The target was a dinitrogenase iron-molybdenum cofactor biosynthesis domain-containing protein from Ignavibacteriales.

Target sequence: MLIAVPVNKPDLLAELSDTFGRSKYFVIYNLTDNVSDLLPNPYSTELGGAGIQSARFLFEKNIETLITANIGLHPLSFFNSLNIKVYRCLKGSAEEAIKLFKAKKLEEIETSENEVSTKRNRKRFRRNSSNDIIIKHQNKI

Starting minibinder sequence: SKIEVARATWYIEDGRVYLRIVLADGSEERPVMPVDENATDAQVEAKLQRYRENFKDEFSNLEIEKENQ

Here is the predicted structure of the unmutated complex.
Amino acid sequence: MLIAVPVNKPDLLAELSDTFGRSKYFVIYNLTDNVSDLLPNPYSTELGGAGIQSARFLFEKNIETLITANIGLHPLSFFNSLNIKVYRCLKGSAEEAIKLFKAKKLEEIETSENEVSTKRNRKRFRRNSSNDIIIKHQNKI
Amino acid sequence: SKIEVARATWYIEDGRVYLRIVLADGSEERPVMPVDENATDAQVEAKLQRYRENFKDEFSNLEIEKENQ
């Protein structure tokens, strides 16, 4: 499982970026072999659509999970449609965020449209602003 | 435009691999590299080669040597 964490220094111990789409770099962590990497974000200075372009970049890098402080609705919807999980971590280092994820202490975020598809909503719950952001806890039990 | 690098070395301190980057303007950065705390020198050098490749459009000719203690 490849996990991405947006940061603004090319440093394993960098603090989480406040933004996803315009973060300067990503810390990449492979949960399978416990190996980390550092990548520049080629879209950090993009004039428009940085969020969706950064999301496509991470998809092309085979990212399966994002840990971020914030994310726009459009890139979040893109990740959800591809079964890429997004977890919220409001502060701390990338290293600490990964530790919290491994300890199952982070909350998953998704669009309300994706939550609707779980099973609860079978009918007319339909399209109320289906792109709202909602928060789910990581699995526990 | 690329950032001009005057000198780059790596060293180990407190179980972490640091990359010391001295820029052409005289400023210094010391990022922690994403390397296992038990990595061999060969494993460190492989990670630094990957770092150079990943950041080749950001830094001018990043030549990295092991720092003498």

Nothing was measured in the lab: every structure and outcome here was computed by a prediction model.

The first candidate changed the binder's Ala24 to Glu, Gln43 to Ala, Lys47 to Arg and Glu67 to Val. Against the starting design, which served as the template, it likely lost heavily on binding. Only Lys47, on the first helix, had made a steady contact, a hydrogen bond to the backbone of the target's Ser36. Arginine can donate such bonds too, but the model could not place this candidate reliably, and the old contacts did little to explain why.

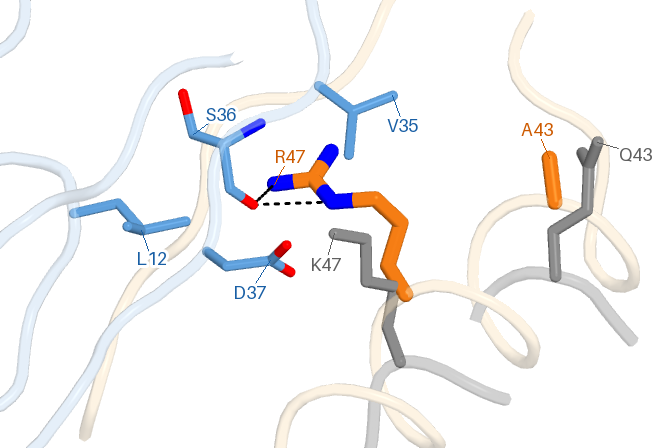
Lys47 to Arg and Gln43 to Ala near the target's Val35, Ser36 and Asp37, with old side chains gray, new ones orange and target residues blue. In every panel, a dashed line is a polar contact in that particular model; some don't hold up in repeat predictions, and the text doesn't count them.

Next came Val32 to Trp, Tyr51 to Val, Phe55 to Tyr and Glu58 to Leu. The predicted consequence was greatly weakened binding, with no dependable arrangement of the two chains. Val32, on the fourth strand, had rested against the target's Leu12 and Leu13. On the first helix, Tyr51 had touched the target's Leu38, Phe55 had covered its Pro10, Tyr25, Leu38, Leu39 and Pro40, and Glu58 had hydrogen-bonded to its Tyr25. Reshaping this largely hydrophobic fit may have been costly, and leucine could not replace the hydrogen bond.

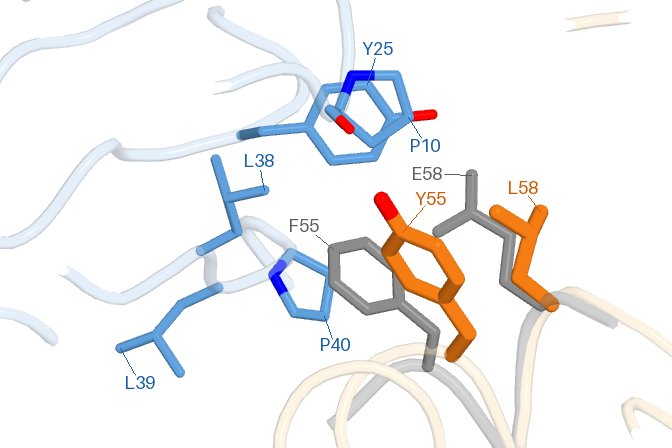
Phe55 to Tyr and Glu58 to Leu, overlaid on the template's pose beside the target's Pro10, Tyr25 and Leu38 to Pro40.

With Pro31 to Lys, Pro34 to Glu, Arg50 to Ile and Asn54 to His, the binder was predicted to hold the target far more loosely. No trustworthy complex emerged. The two prolines had lain against the target, Pro31 at Asp11 and Pro34 along Ser36 to Leu38. Arg50 had formed a salt bridge with the target's Asp37, and Asn54 had hydrogen-bonded to both Asp37 and the Leu38 backbone. Removing a positive partner for Asp37 while adding a negative glutamate nearby was plausibly unfavorable.

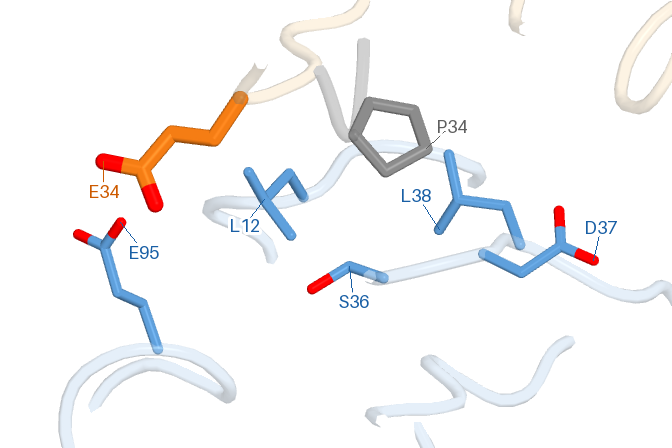
Pro34 to Glu, overlaid on the template's pose near the target's Ser36, Asp37 and Leu38.

Against the template, Val32 to Tyr, Arg50 to Glu, Phe55 to Tyr and Glu58 to Ser likely lost by a wide margin. The candidate's position on the target was uncertain, leaving only the old contacts to reason from. Glutamate at 50 would have faced the target's Asp37 with a like charge, and serine at 58 may have been too short to reach its Tyr25. Both new tyrosines also brought hydroxyl groups to mostly nonpolar sites.

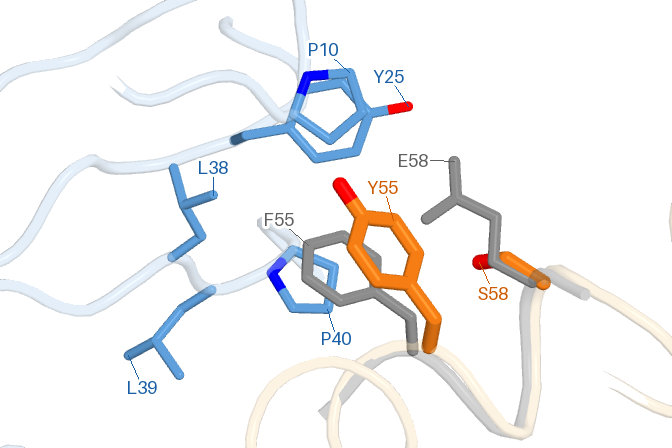
Phe55 to Tyr and Glu58 to Ser, overlaid on the template's pose beside the target's Pro10, Tyr25 and Leu38 to Pro40.

The consequence of Arg16 to Tyr, Lys47 to Tyr, Arg50 to Tyr and Asn54 to Ser was much weaker predicted binding. Arg16, on the second strand, had leaned on the target's Leu13 and paired with its Glu95. Neutral tyrosines could sustain neither that salt bridge nor the one from position 50 to the target's Asp37. Losing both was a reasonable suspect, although the model offered no credible complex to inspect.

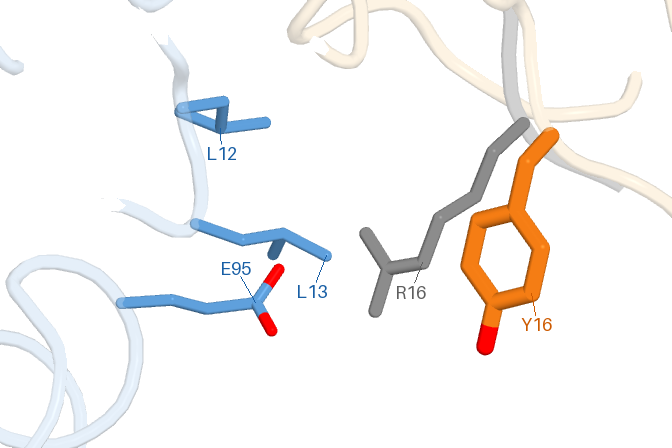
Arg16 to Tyr, overlaid on the template's pose near the target's Leu12, Leu13 and Glu95.

With Trp10 to Tyr alone, the binder was expected to grip the target more loosely. This first-strand residue had no steady contact with the target, yet the candidate could not be docked with confidence. The contacts did not account for the result.

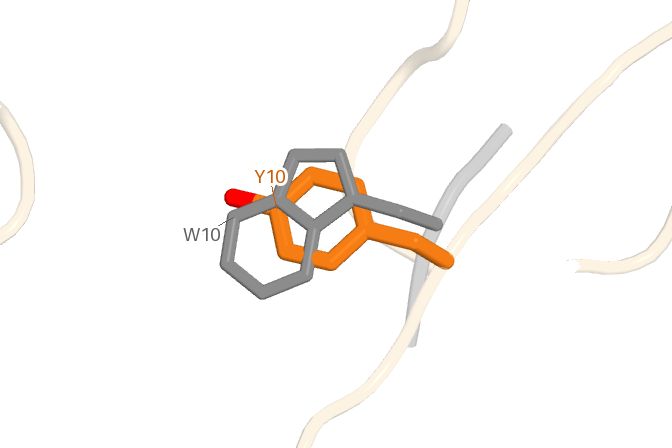
Trp10 to Tyr, with no target residue near enough to draw.

Set against the template, Val32 to Phe, Lys47 to Ser, Arg50 to Pro and Glu58 to Asp likely lost badly on binding, and the placement was again unreliable. Val32 had made backbone hydrogen bonds with the target's Asp11 and Leu12, a close approach that a large ring might disturb. Proline at 50 gave up the salt bridge and could have distorted the helix, while the shorter residues at 47 and 58 may have fallen short of the target's Ser36 and Tyr25.

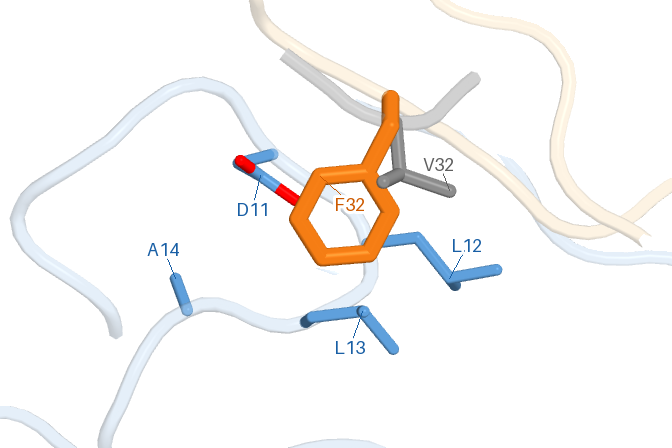
Val32 to Phe, overlaid on the template's pose beside the target's Asp11, Leu12, Leu13 and Ala14.

For Arg30 to Tyr, the computed consequence was weakened binding. This loop arginine had only grazed the target's Asp11, and the candidate found no convincing position. Its positive charge may have helped near that aspartate, but so faint a contact was thin evidence.

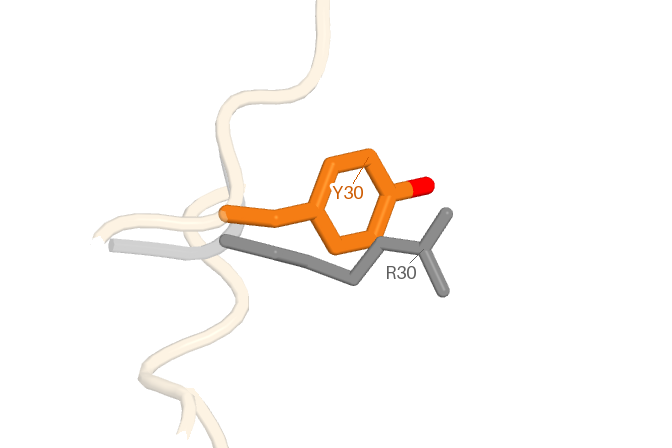
Arg30 to Tyr, with no target residue near enough to draw.

With Ile3 to Lys, Glu13 to Lys, Pro34 to Ala and Lys47 to Ala, the binder was predicted to hold the target far more tightly, and this candidate became the template. Positions 3 and 13 made no steady contact before or after, and Ala47 gave up the lysine's bond to the target's Ser36. Where Pro34 had merely rested on the target, Ala34 touched its Val35 and made two backbone hydrogen bonds with its Ser36. The binder's Met33 also settled against the target's Leu38, while Pro31 drew back from Asp11.

Proline lacks the backbone NH that strands use to pair, so replacing it may have let the binder's fourth strand join the target's strand. Since the four mutations arrived together, none could be credited alone.

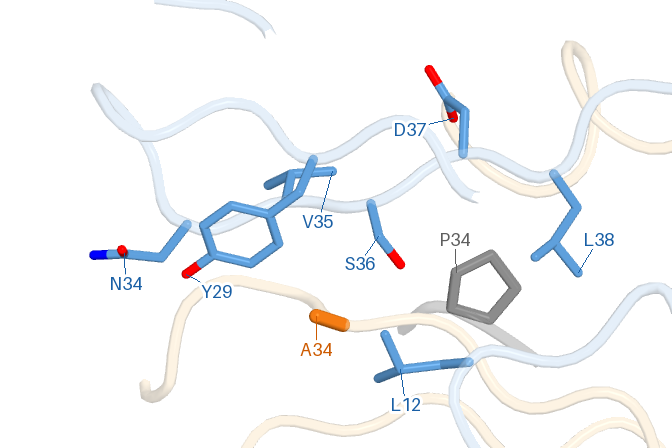
Pro34 to Ala beside the target's Val35, Ser36, Asp37 and Leu38.

Against the new template, Asn54 to Tyr likely lost heavily on binding. The asparagine had hydrogen-bonded to the backbone of the target's Leu38. Tyrosine instead spread over the target's Asp37, Leu39 and Pro40, and the binder's Ala34 picked up packing against the target's Leu12 and Ser36. This single mutation suggested that a compact side chain satisfying a backbone group was worth more here than extra contact from a ring.

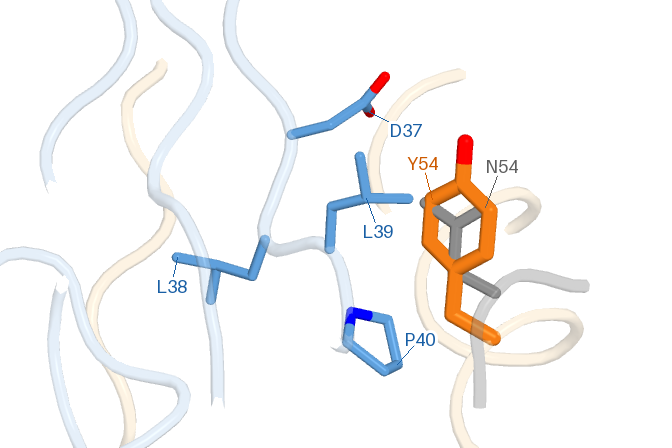
Asn54 to Tyr beside the target's Asp37, Leu38, Leu39 and Pro40.

The predicted consequence of Pro31 to Phe, Ala34 to Leu, Val35 to Thr and Phe55 to Met was sharply weakened binding. In the binder's loops, Phe31 gained contact with the target's Pro10 and Asp11, and Thr35 with its Leu12 and Glu95. However, Leu34 lost both hydrogen bonds to the target's Ser36, and Met55 no longer reached its Pro10. The added loop contacts apparently could not make up for lost strand pairing and reduced coverage by the helix.

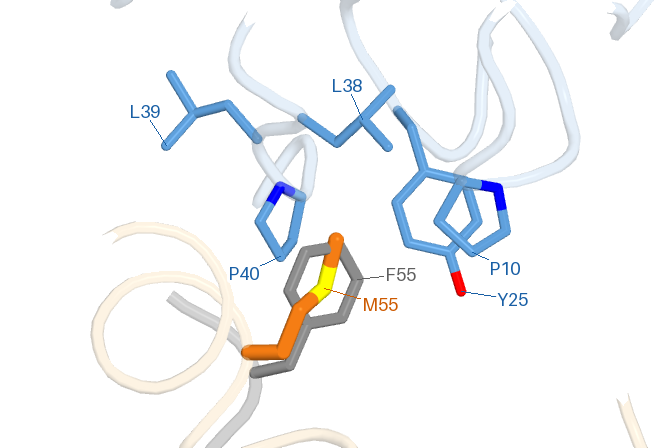
Phe55 to Met beside the target's Pro10, Tyr25 and Leu38 to Pro40.

With Arg20 to Thr, the binder was expected to bind more tightly, and the mutation was carried into the template. Neither residue at this second-strand position touched the target steadily, so the contacts gave no explanation. Threonine suits strands and might have steadied the binder's own sheet.

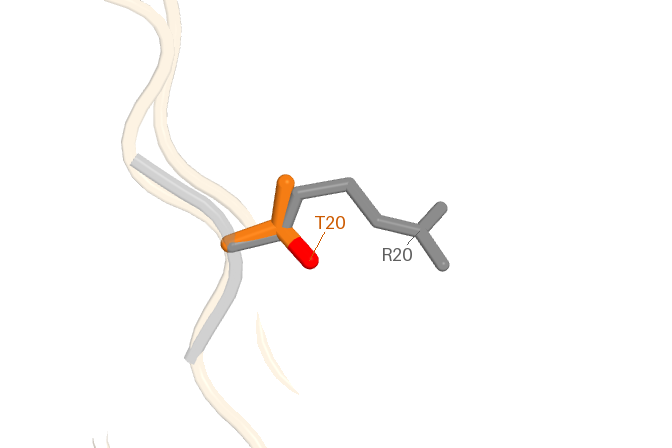
Arg20 to Thr, with no target residue near enough to draw.

Against this template, Arg16 to Tyr, Val32 to Arg, Met33 to Tyr and Phe55 to Met likely lost by a large margin. Tyr16 touched the target's Leu12 and hydrogen-bonded to its Glu95, replacing the salt bridge. Arg32 kept the backbone bonds but stopped packing against the target's Leu12. Tyr33 still met the target's Leu38, whereas Met55 lost it, and Glu58 gained contact with the target's Tyr25. A poorer fit around the two leucines and the missing charge pair could each have contributed.

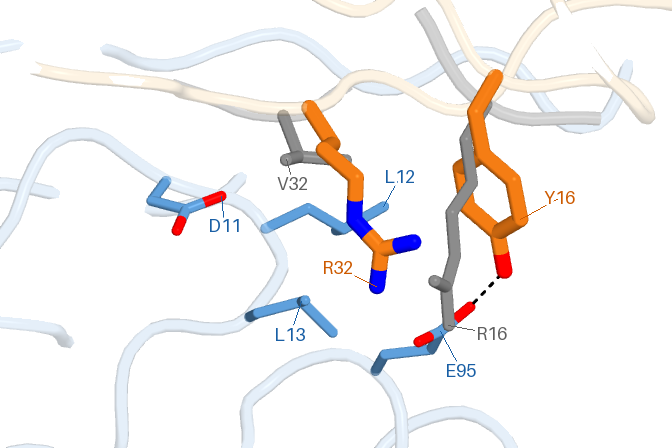
Val32 to Arg and Arg16 to Tyr near the target's Asp11, Leu12, Leu13 and Glu95.

The modelled consequence of Arg30 to Glu, Met33 to Phe, Ala34 to Lys and Arg50 to Met was much weaker binding. Phe33 stayed on the target's Leu38, and Lys34 kept both bonds to its Ser36, showing that strand pairing could tolerate a long side chain. Met50, though, only brushed the target's Asp37, and Glu30 put a like charge near its Asp11. Val32's packing also shifted from the target's Leu12 to Asp11, while Phe55 picked up Leu39. The lost salt bridge was a plausible cause, though it was not tested alone.

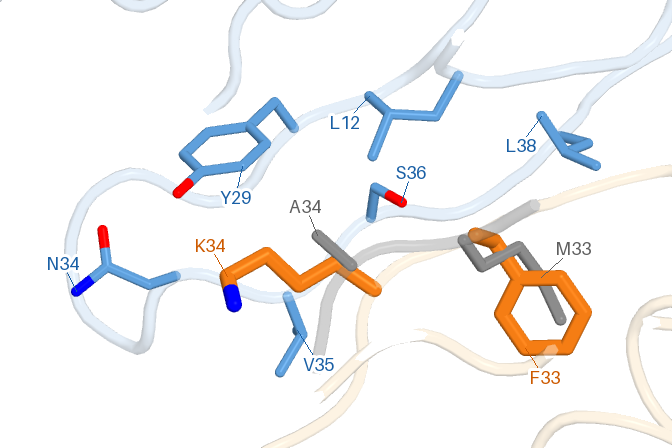
Ala34 to Lys and Met33 to Phe near the target's Leu12, Val35, Ser36 and Leu38.

With Ala34 to Ser, Tyr51 to Val, Phe55 to Pro and Glu58 to Met, the binder was predicted to bind far more loosely, and its placement was unresolved. Serine could in principle have kept the backbone bonds at 34. The helix, however, lost both rings that had met the target's Leu38 and the glutamate that had bonded to its Tyr25, and it gained a proline that might kink it.

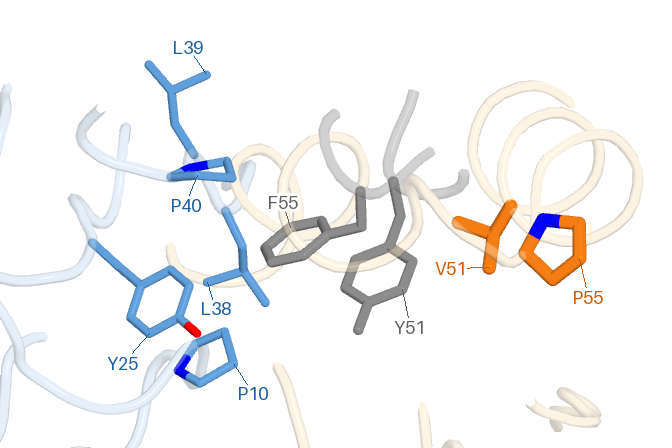
Phe55 to Pro and Tyr51 to Val, overlaid on the template's pose beside the target's Pro10, Tyr25 and Leu38 to Pro40.

Against the template, Met33 to Asn, Arg50 to Ile, Asn54 to Asp and Phe55 to Asn likely lost heavily, with no reliable complex predicted. Polar asparagines replaced two hydrophobic partners of the target's Leu38, and isoleucine could not pair with its Asp37. Aspartate at 54 ordinarily cannot donate a side-chain hydrogen bond as asparagine does, and it may also have repelled Asp37.

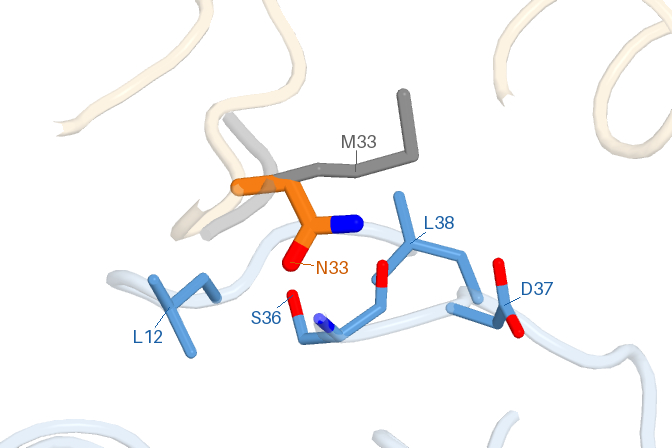
Met33 to Asn, overlaid on the template's pose near the target's Leu12, Ser36, Asp37 and Leu38.

The predicted consequence of Arg16 to Val, Pro31 to His, Val35 to Asn and Phe55 to Trp was weakened binding. Trp55 kept the phenylalanine's contacts and added a hydrogen bond to the backbone of the target's Leu38. His31 met the target's Pro10 and Asp11, and Asn35 bonded to its Glu95, but Val16 lost the salt bridge there. The strand pairing also slipped: Met33 left the target's Leu38 and took over the backbone pairing with Ser36 from Ala34. These losses may have outweighed the new bonds, leaving tryptophan's own effect unknown.

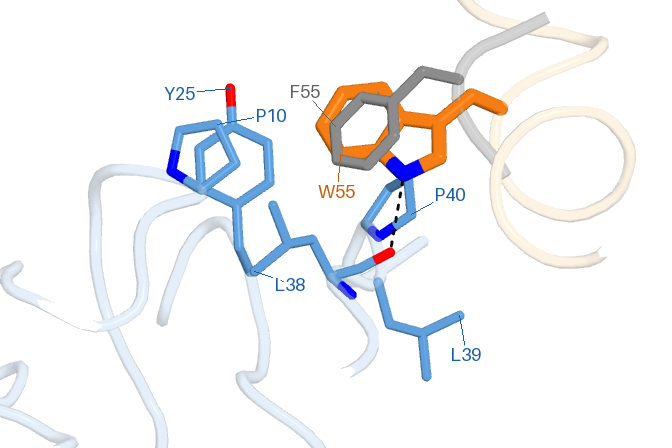
Phe55 to Trp beside the target's Pro10, Tyr25 and Leu38 to Pro40.

The best design overall carried Ile3 to Lys, Glu13 to Lys, Arg20 to Thr, Pro34 to Ala and Lys47 to Ala. It had a confidently modelled interface and was predicted to bind far better than the starting design.

Final sequence: SKKEVARATWYIKDGRVYLTIVLADGSEERPVMAVDENATDAQVEAALQRYRENFKDEFSNLEIEKENQ

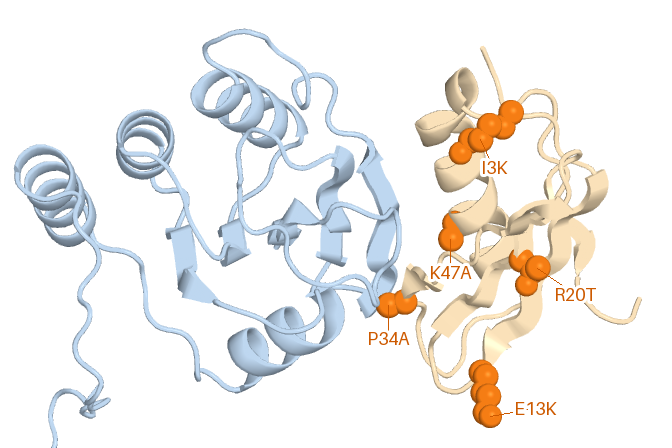
The whole final complex, with the target pale blue, the binder pale orange and the side chains that differ from the start shown as orange spheres.

The predictions favored a binder whose fourth strand paired with the target's backbone, through position 32 at Leu12 and position 34 at Ser36. Compact valine suited 32, beside the target's Leu12 and Leu13. Alanine, with its free backbone NH, suited 34, and methionine at 33 supplied nonpolar contact with the target's Leu38.

On the helix, they favored aromatic rings at 51 and 55, with Tyr51 on the target's Leu38 and Phe55 spanning its Pro10, Tyr25, Leu38 and Pro40. Around these sat polar partners: Asn54 for the target's Leu38 backbone, Glu58 for its Tyr25, Arg50 for its Asp37 and, from the second strand, Arg16 for its Glu95, despite the like charge of the target's Lys99 nearby. Outside the interface, single mutations supported keeping Trp10 and Arg30 and using threonine at 20.

Among interface positions, the clearest thing to avoid was tyrosine at 54. Evidence from grouped mutations also argued, less firmly, against proline at 34 or within the helix, bulky residues at 32, smaller or polar residues at 55, and giving up either salt bridge. Extra contacts did not improve predicted binding in candidates that had lost their established hydrogen bonds or charge pairs.